# Side-chain recognition between an antibody Fv and a bacterial ribosome-associated protein

An isoleucine flanked by two prolines lies near the N terminus of the target, a bacterial ribosome-associated protein. Its loop runs into a strand and, with neighboring strands and loops, forms the site examined here. All structures and binding outcomes come from modeled complexes and are predictions, not measurements.

Target: MPPRSPIPQPVIVRAVPIELCQFLKFGGLTGTGGEAKQVISQGLVTLNGTVETQKRKKLLAGDQVTYDGKTLVVALA

Starting Fv: VH: EVQLVQSGAEVKKPGESLKISCKGSGYLITYSYFGWVRQMPGKGLEWMGMIFLYNSETRYSPSFQGQVTISADKSITTAYLQWSSLKASDTAMYYCARLDWENNAIGVEPWGQGTLVTVSS VL: DIVMTQTPLSSPVTLGQPASISCRSSQSLLDNLGNNELSWLQQRPGQPPRLLIYKASTRASGVPDRFSGSGAGTDFTLKISRVEAEDVGVYYCMQTLDFPFTFGGGTKVEIK

In silico complex, binder last:
Amino acid sequence: MPPRSPIPQPVIVRAVPIELCQFLKFGGLTGTGGEAKQVISQGLVTLNGTVETQKRKKLLAGDQVTYDGKTLVVALA
Amino acid sequence: EVQLVQSGAEVKKPGESLKISCKGSGYLITYSYFGWVRQMPGKGLEWMGMIFLYNSETRYSPSFQGQVTISADKSITTAYLQWSSLKASDTAMYYCARLDWENNAIGVEPWGQGTLVTVSS
Amino acid sequence: DIVMTQTPLSSPVTLGQPASISCRSSQSLLDNLGNNELSWLQQRPGQPPRLLIYKASTRASGVPDRFSGSGAGTDFTLKISRVEAEDVGVYYCMQTLDFPFTFGGGTKVEIK
């Protein structure tokens, strides 16, 4: 069976761009910014379906970030 | 406070088309999934599909794929459920509901008031 | 699809007495964040469904504390500690772990 597609959870931010590591922490996928940077550098995070290792990658509204089977989408206020 | 208001009841004949609506209001409502749920007379609830208003990304439950069209117009914060050719078996109450994320888990609220669709000769 | 099985189908209860409704899923509803993606809905006669409980045990806003949810994994329970007349209706469990979302068959609570 193909893997289940995660249902994106909107995470509301006040402004874009927002850094990938900040977004992981803000959206609750990691407990700290340091943890976020670690999992990004280890290649465990995808951005719009592609592995992203730049910890401070700039995200815009509609970008989808996946870590540990959970997908978040950037929702600009 | 988020609210969902559905279009009024419909009485139709088999073979006719129909498009019913669910208008949402509230803070940043366009960043919400709106789901459609069918309840046939005297029966339980069935999830038909859902749409993310912001980008119209749509998912259908398998038994409803190809049977209905779910669409949205984010400029008026409205989701739609549409049939091209109604059948008597489409007679049901149709609800819309919003997926709400709290503490990284899904709560399904609020619900619209329902739209009764009656299809008979 | 995740199959949700509710028991009993009908629960006639004397006013002021407790009611208990069981829901079992065909697979674990525990997500990667440690949350059970299980909700309980109430549908009073002639009304739309209303969210009572999400995350297996968290009451939605405005829901009286006589409603409580418990369980984890595949086995869940909704309890009403003292049934009131306004609690008459059909109760559904619902999983939101995996698409398509699926409901239990419903349990009718009525006053005997």

HC and LC mark the antibody's heavy and light chains, and residues without a prefix belong to the target. Numbering is sequential along each chain. Each mutant is built on and compared with the reference, the best design up to that point.

## HC Y33W + HC N104L

This pair of swaps is a predicted gain for binding. The starting Fv has no reliably modeled position on the target, whereas the mutant does. In CDR-H1, HC W33 lies against I7 and P8 and hydrogen-bonds to the P8 backbone, a role suited to an indole's broad face and NH donor. In CDR-H3, the backbone of HC L104 bonds to K70. The comparison cannot divide the credit, and both swaps enter the reference.

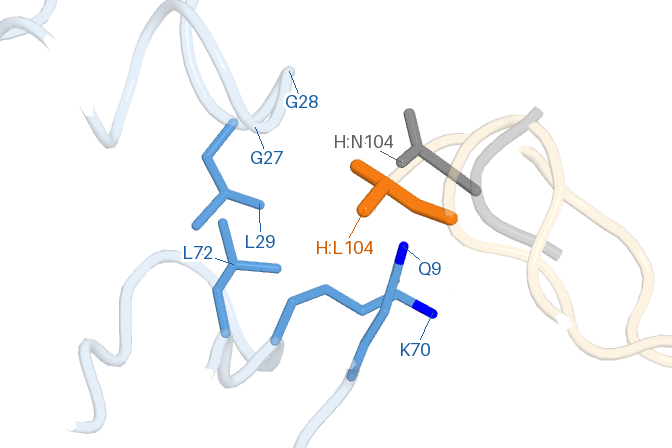
HC N104L near Q9, G27, L29 and K70, with the old side chain gray, the new one orange and target residues blue. Only one of the repeated predictions is pictured each time, with dashes for its possible hydrogen bonds; the discussion ignores those that don't recur across predictions.

## HC R59V

Relative to the reference, HC R59V is predicted to bind worse. The CDR-H2 arginine hydrogen-bonds to the backbone of S5 and P6, while valine makes no lasting contact, probably because it lacks both reach and side-chain donors. A bond from HC W101 to Q9 also disappears. Arginine stays.

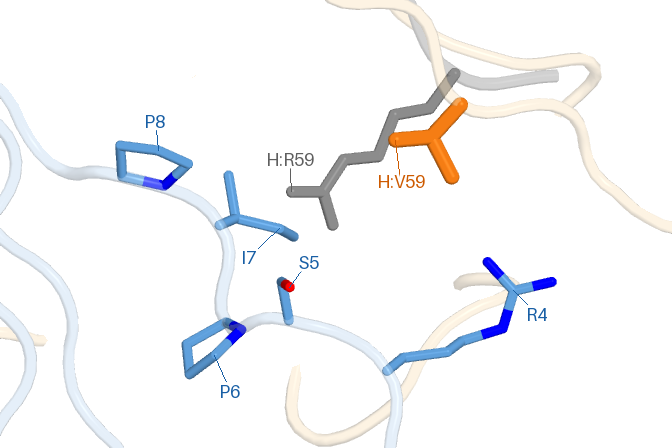
HC R59V beside the target segment from R4 to P8.

## HC Y54N + HC R59K

For binding to the target, these CDR-H2 swaps are computed to be harmful. HC N54 gives up the tyrosine's contact with G62, and HC K59 only grazes S5 and I7, keeping the arginine's charge without its hydrogen bonds. Elsewhere, HC Y31 reaches I12 and LC N32 reaches D68, but HC L28 leaves A77. Either swap could be responsible, and neither is kept.

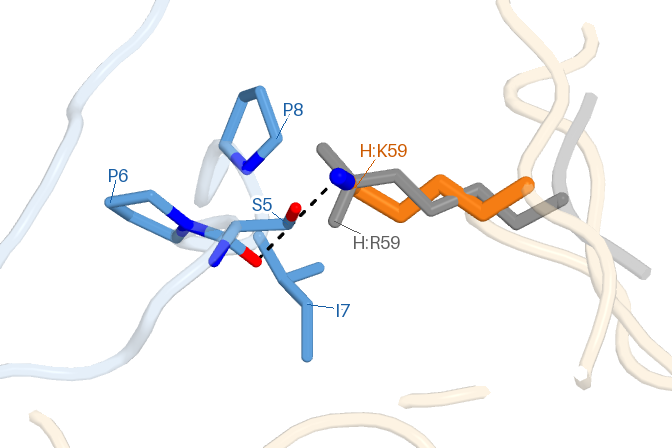
HC R59K with S5, P6, I7 and P8.

## LC D31S + LC F101D

Together these swaps are a large predicted loss, and the mutant cannot be placed reliably. In the reference, LC D31 of CDR-L1 forms a salt bridge with K70, and LC F101 of CDR-L3 rests on I7. Removing the lysine's charge partner and bringing a carboxylate toward a hydrocarbon side chain are both plausible costs. The reference stands.

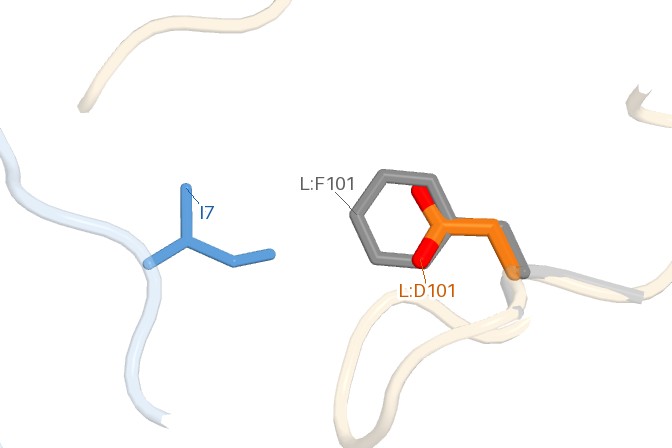
LC F101D next to I7, with the mutant superimposed on the reference pose.

## HC L28F + HC W101Y

Compared with the reference, this mutant is expected to bind far worse, and it is set aside. HC L28 in CDR-H1 ordinarily touches I12 and A77, while HC W101 in CDR-H3 spans I7 through P10 and hydrogen-bonds to Q9. Phenylalanine may crowd the first patch, or tyrosine may cover too little of the second, but no dependable complex emerges to show which.

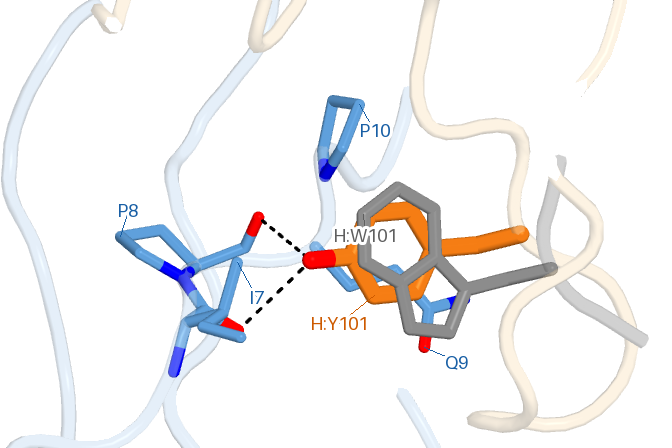
HC W101Y alongside I7, P8, Q9 and P10.

## LC D31G

The model finds LC D31G harmful to binding. The salt bridge to K70 vanishes, and glycine offers no steady contact in return. This lone swap suggests that the charge pair is useful, although glycine may also loosen the loop. Aspartate is retained.

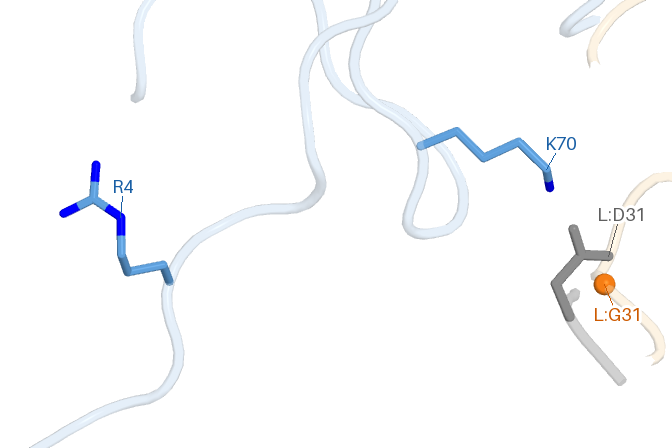
LC D31G with the target's R4 and K70.

## HC Y31G + HC Y54I

Replacing these two tyrosines is a large loss for predicted binding. In the reference, HC Y31 of CDR-H1 meets A75 and hydrogen-bonds to the L76 backbone, while HC Y54 sits against G62. The mutant has no trustworthy placement, perhaps because too much contact surface goes at once. Neither swap is carried forward.

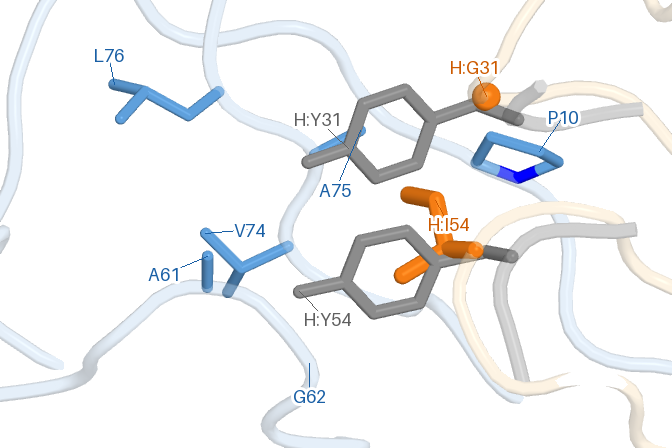
HC Y31G + HC Y54I near P10, G62, A75 and L76.

## HC Y31V

Against the reference, HC Y31V is predicted to bind far better. Valine keeps the A75 contact and adds I12, though it cannot supply the tyrosine's bond to the L76 backbone. HC Y54 takes over that bond and also settles against A75, while LC N32 gains contact with D68. A compact, branched side chain seems to fit this nonpolar patch while leaving room for the CDR-H2 tyrosine. This mutant becomes the reference.

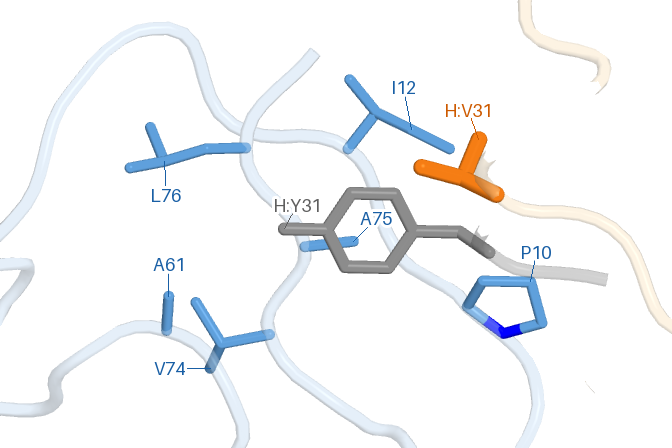
HC Y31V among P10, I12, A75 and L76.

## HC F52Y

For target binding, HC F52Y is computed to be very harmful. Either ring at this CDR-H2 position contacts P10 and V73, so those contacts do not explain the result. Elsewhere, HC W33 gains P10, but HC Y54 loses both A75 and its bond to L76, and LC F99 loses its backbone bond to R4. The added hydroxyl may be poorly accommodated on this nonpolar surface and shift the interface. Phenylalanine stays.

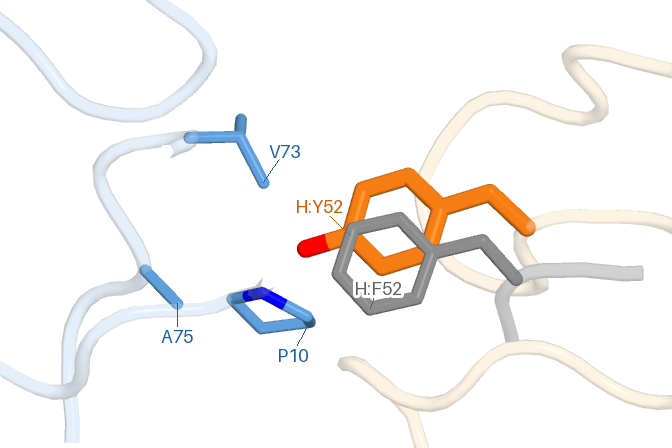
HC F52Y with P10, V73 and A75.

## LC F101G

LC F101G is roughly binding-neutral in the model. The ring's contact with I7 goes, as does the bond from LC F99 to R4. Meanwhile HC W33 picks up P10, HC Y54 picks up A61 and HC R59 picks up P8, which may compensate. The ring appears dispensable, so its removal alone is unlikely to explain LC D31S + LC F101D. The reference is unchanged.

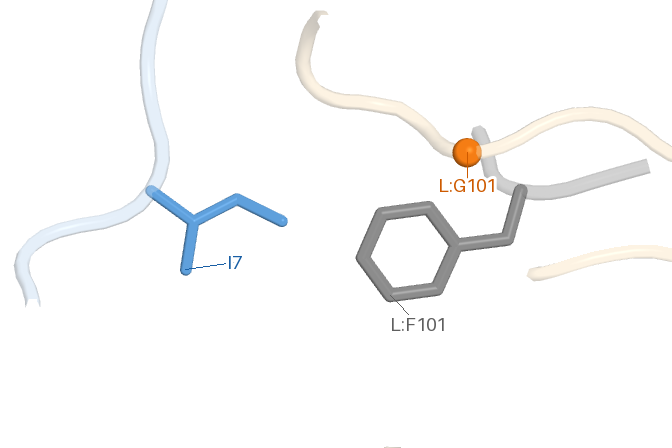
LC F101G beside I7.

## HC L104N

Relative to the reference, HC L104N is expected to bind better. Leucine touches L29 and bonds through its backbone to K70, whereas asparagine hydrogen-bonds to Q9 and the G27 backbone. HC W33 also extends onto P10. An amide apparently suits these polar partners better than leucine suits its own contacts. The swap is kept, restoring the starting residue and hinting that HC Y33W drove the earlier paired gain.

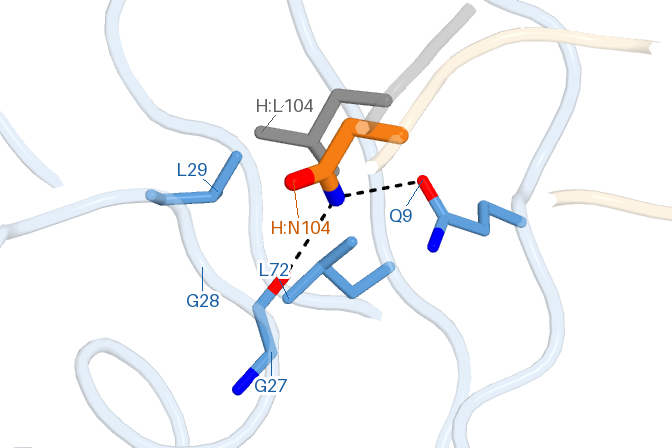
HC L104N near Q9, G27, G28 and L29.

## HC W33I

HC W33I is predicted to do great harm to binding, leaving no well-defined complex. Tryptophan covers I7, P8 and P10 and bonds to the P8 backbone. Isoleucine is also hydrophobic but has neither the flat face nor the donor, so hydrophobicity alone seems insufficient. Tryptophan remains.

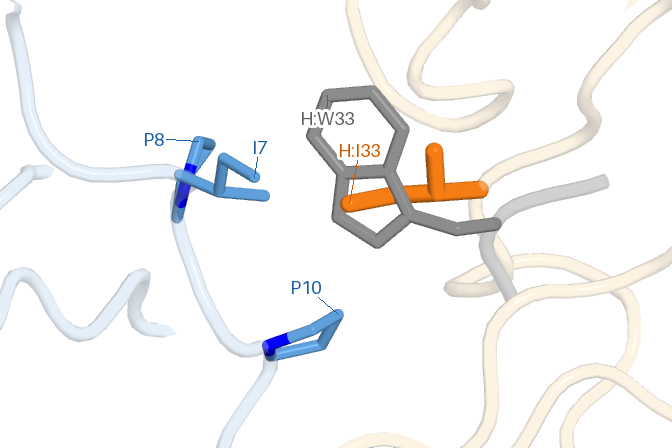
HC W33I with I7, P8 and P10.

## HC W101T

This swap is a large computed loss, and the mutant's position becomes uncertain. The indole lies along I7, P8, Q9 and P10, a stretch that threonine is probably too small to cover. A need for broad coverage would also fit the earlier tyrosine mutant, although that carries a second swap. The reference keeps HC W101.

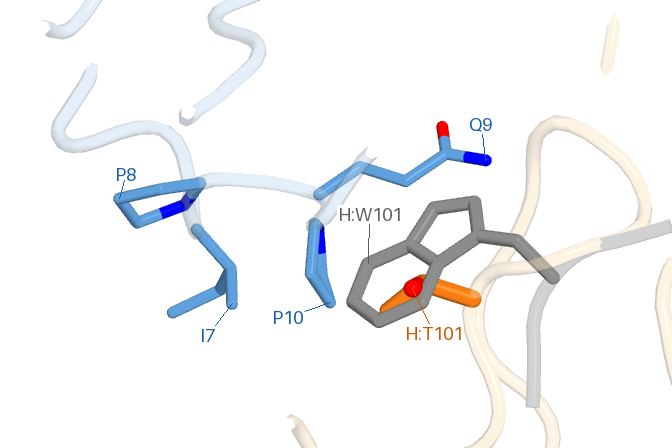
HC W101T beside the stretch from I7 to P10.

## HC V31G

Set against the reference, HC V31G is predicted to bind far worse. Valine fits against I12 and A75, while glycine merely brushes P10 and I12. Taken with tyrosine, this suggests a size optimum, in which glycine leaves the patch bare and a large ring takes space that HC Y54 could use. Valine is retained.

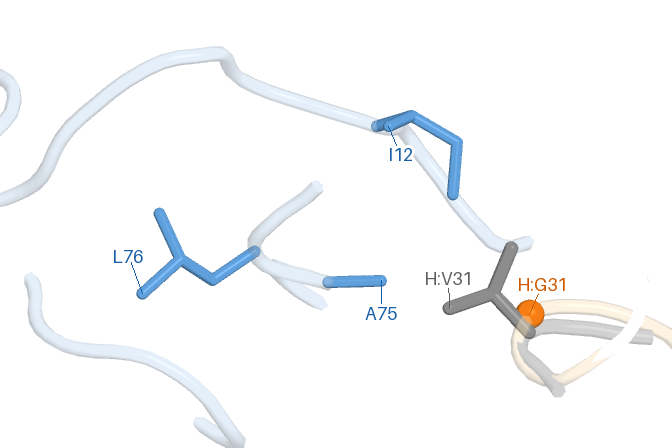
HC V31G with I12, A75 and L76.

## LC F99W

For modeled binding, LC F99W is essentially inconsequential. Both CDR-L3 residues touch I7 and bond to R4 through their own backbone, which requires no particular ring. HC L28 loses I12 and HC R59 loses its bond to S5, at no evident cost. The swap is not adopted.

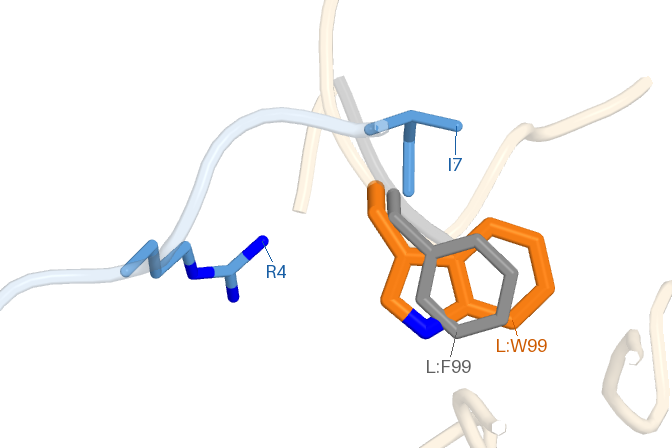
LC F99W next to R4 and I7.

## HC Y31V + HC Y33W: the resulting Fv

The best design of the series differs from the start by these two swaps. It is predicted to bind far better, with a confidently modeled interface.

Resulting Fv: VH: EVQLVQSGAEVKKPGESLKISCKGSGYLITVSWFGWVRQMPGKGLEWMGMIFLYNSETRYSPSFQGQVTISADKSITTAYLQWSSLKASDTAMYYCARLDWENNAIGVEPWGQGTLVTVSS VL: DIVMTQTPLSSPVTLGQPASISCRSSQSLLDNLGNNELSWLQQRPGQPPRLLIYKASTRASGVPDRFSGSGAGTDFTLKISRVEAEDVGVYYCMQTLDFPFTFGGGTKVEIK

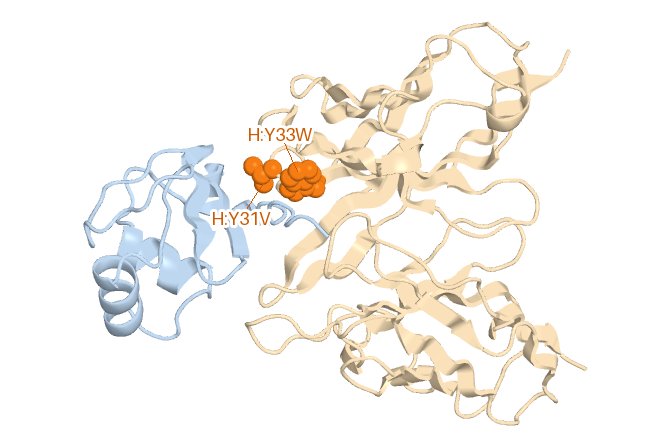
The whole complex, with the target pale blue, the Fv pale orange and the side chains from HC Y31V + HC Y33W as orange spheres.

## What the target asks of a binder

The predictions favor broad aromatic faces over I7 to P10, supplied by HC W33 and HC W101. On the adjoining strands, they favor a compact hydrophobe, HC V31, against I12 and A75, and a ring without a hydroxyl, HC F52, against P10 and V73.

Around this core, the favored polar residues have specific partners. HC R59 bonds to the S5 and P6 backbone, HC N104 to Q9 and G27, and LC D31 pairs with K70, as does the untested LC E37. HC Y54 bonds to the L76 backbone, though no mutant isolates its contribution.

CDR-L3 appears more forgiving, accepting LC F99W or LC F101G. The models argue against shrinking either tryptophan, putting glycine or tyrosine in place of HC V31, adding a hydroxyl to HC F52, or removing the charged side chains of HC R59 and LC D31.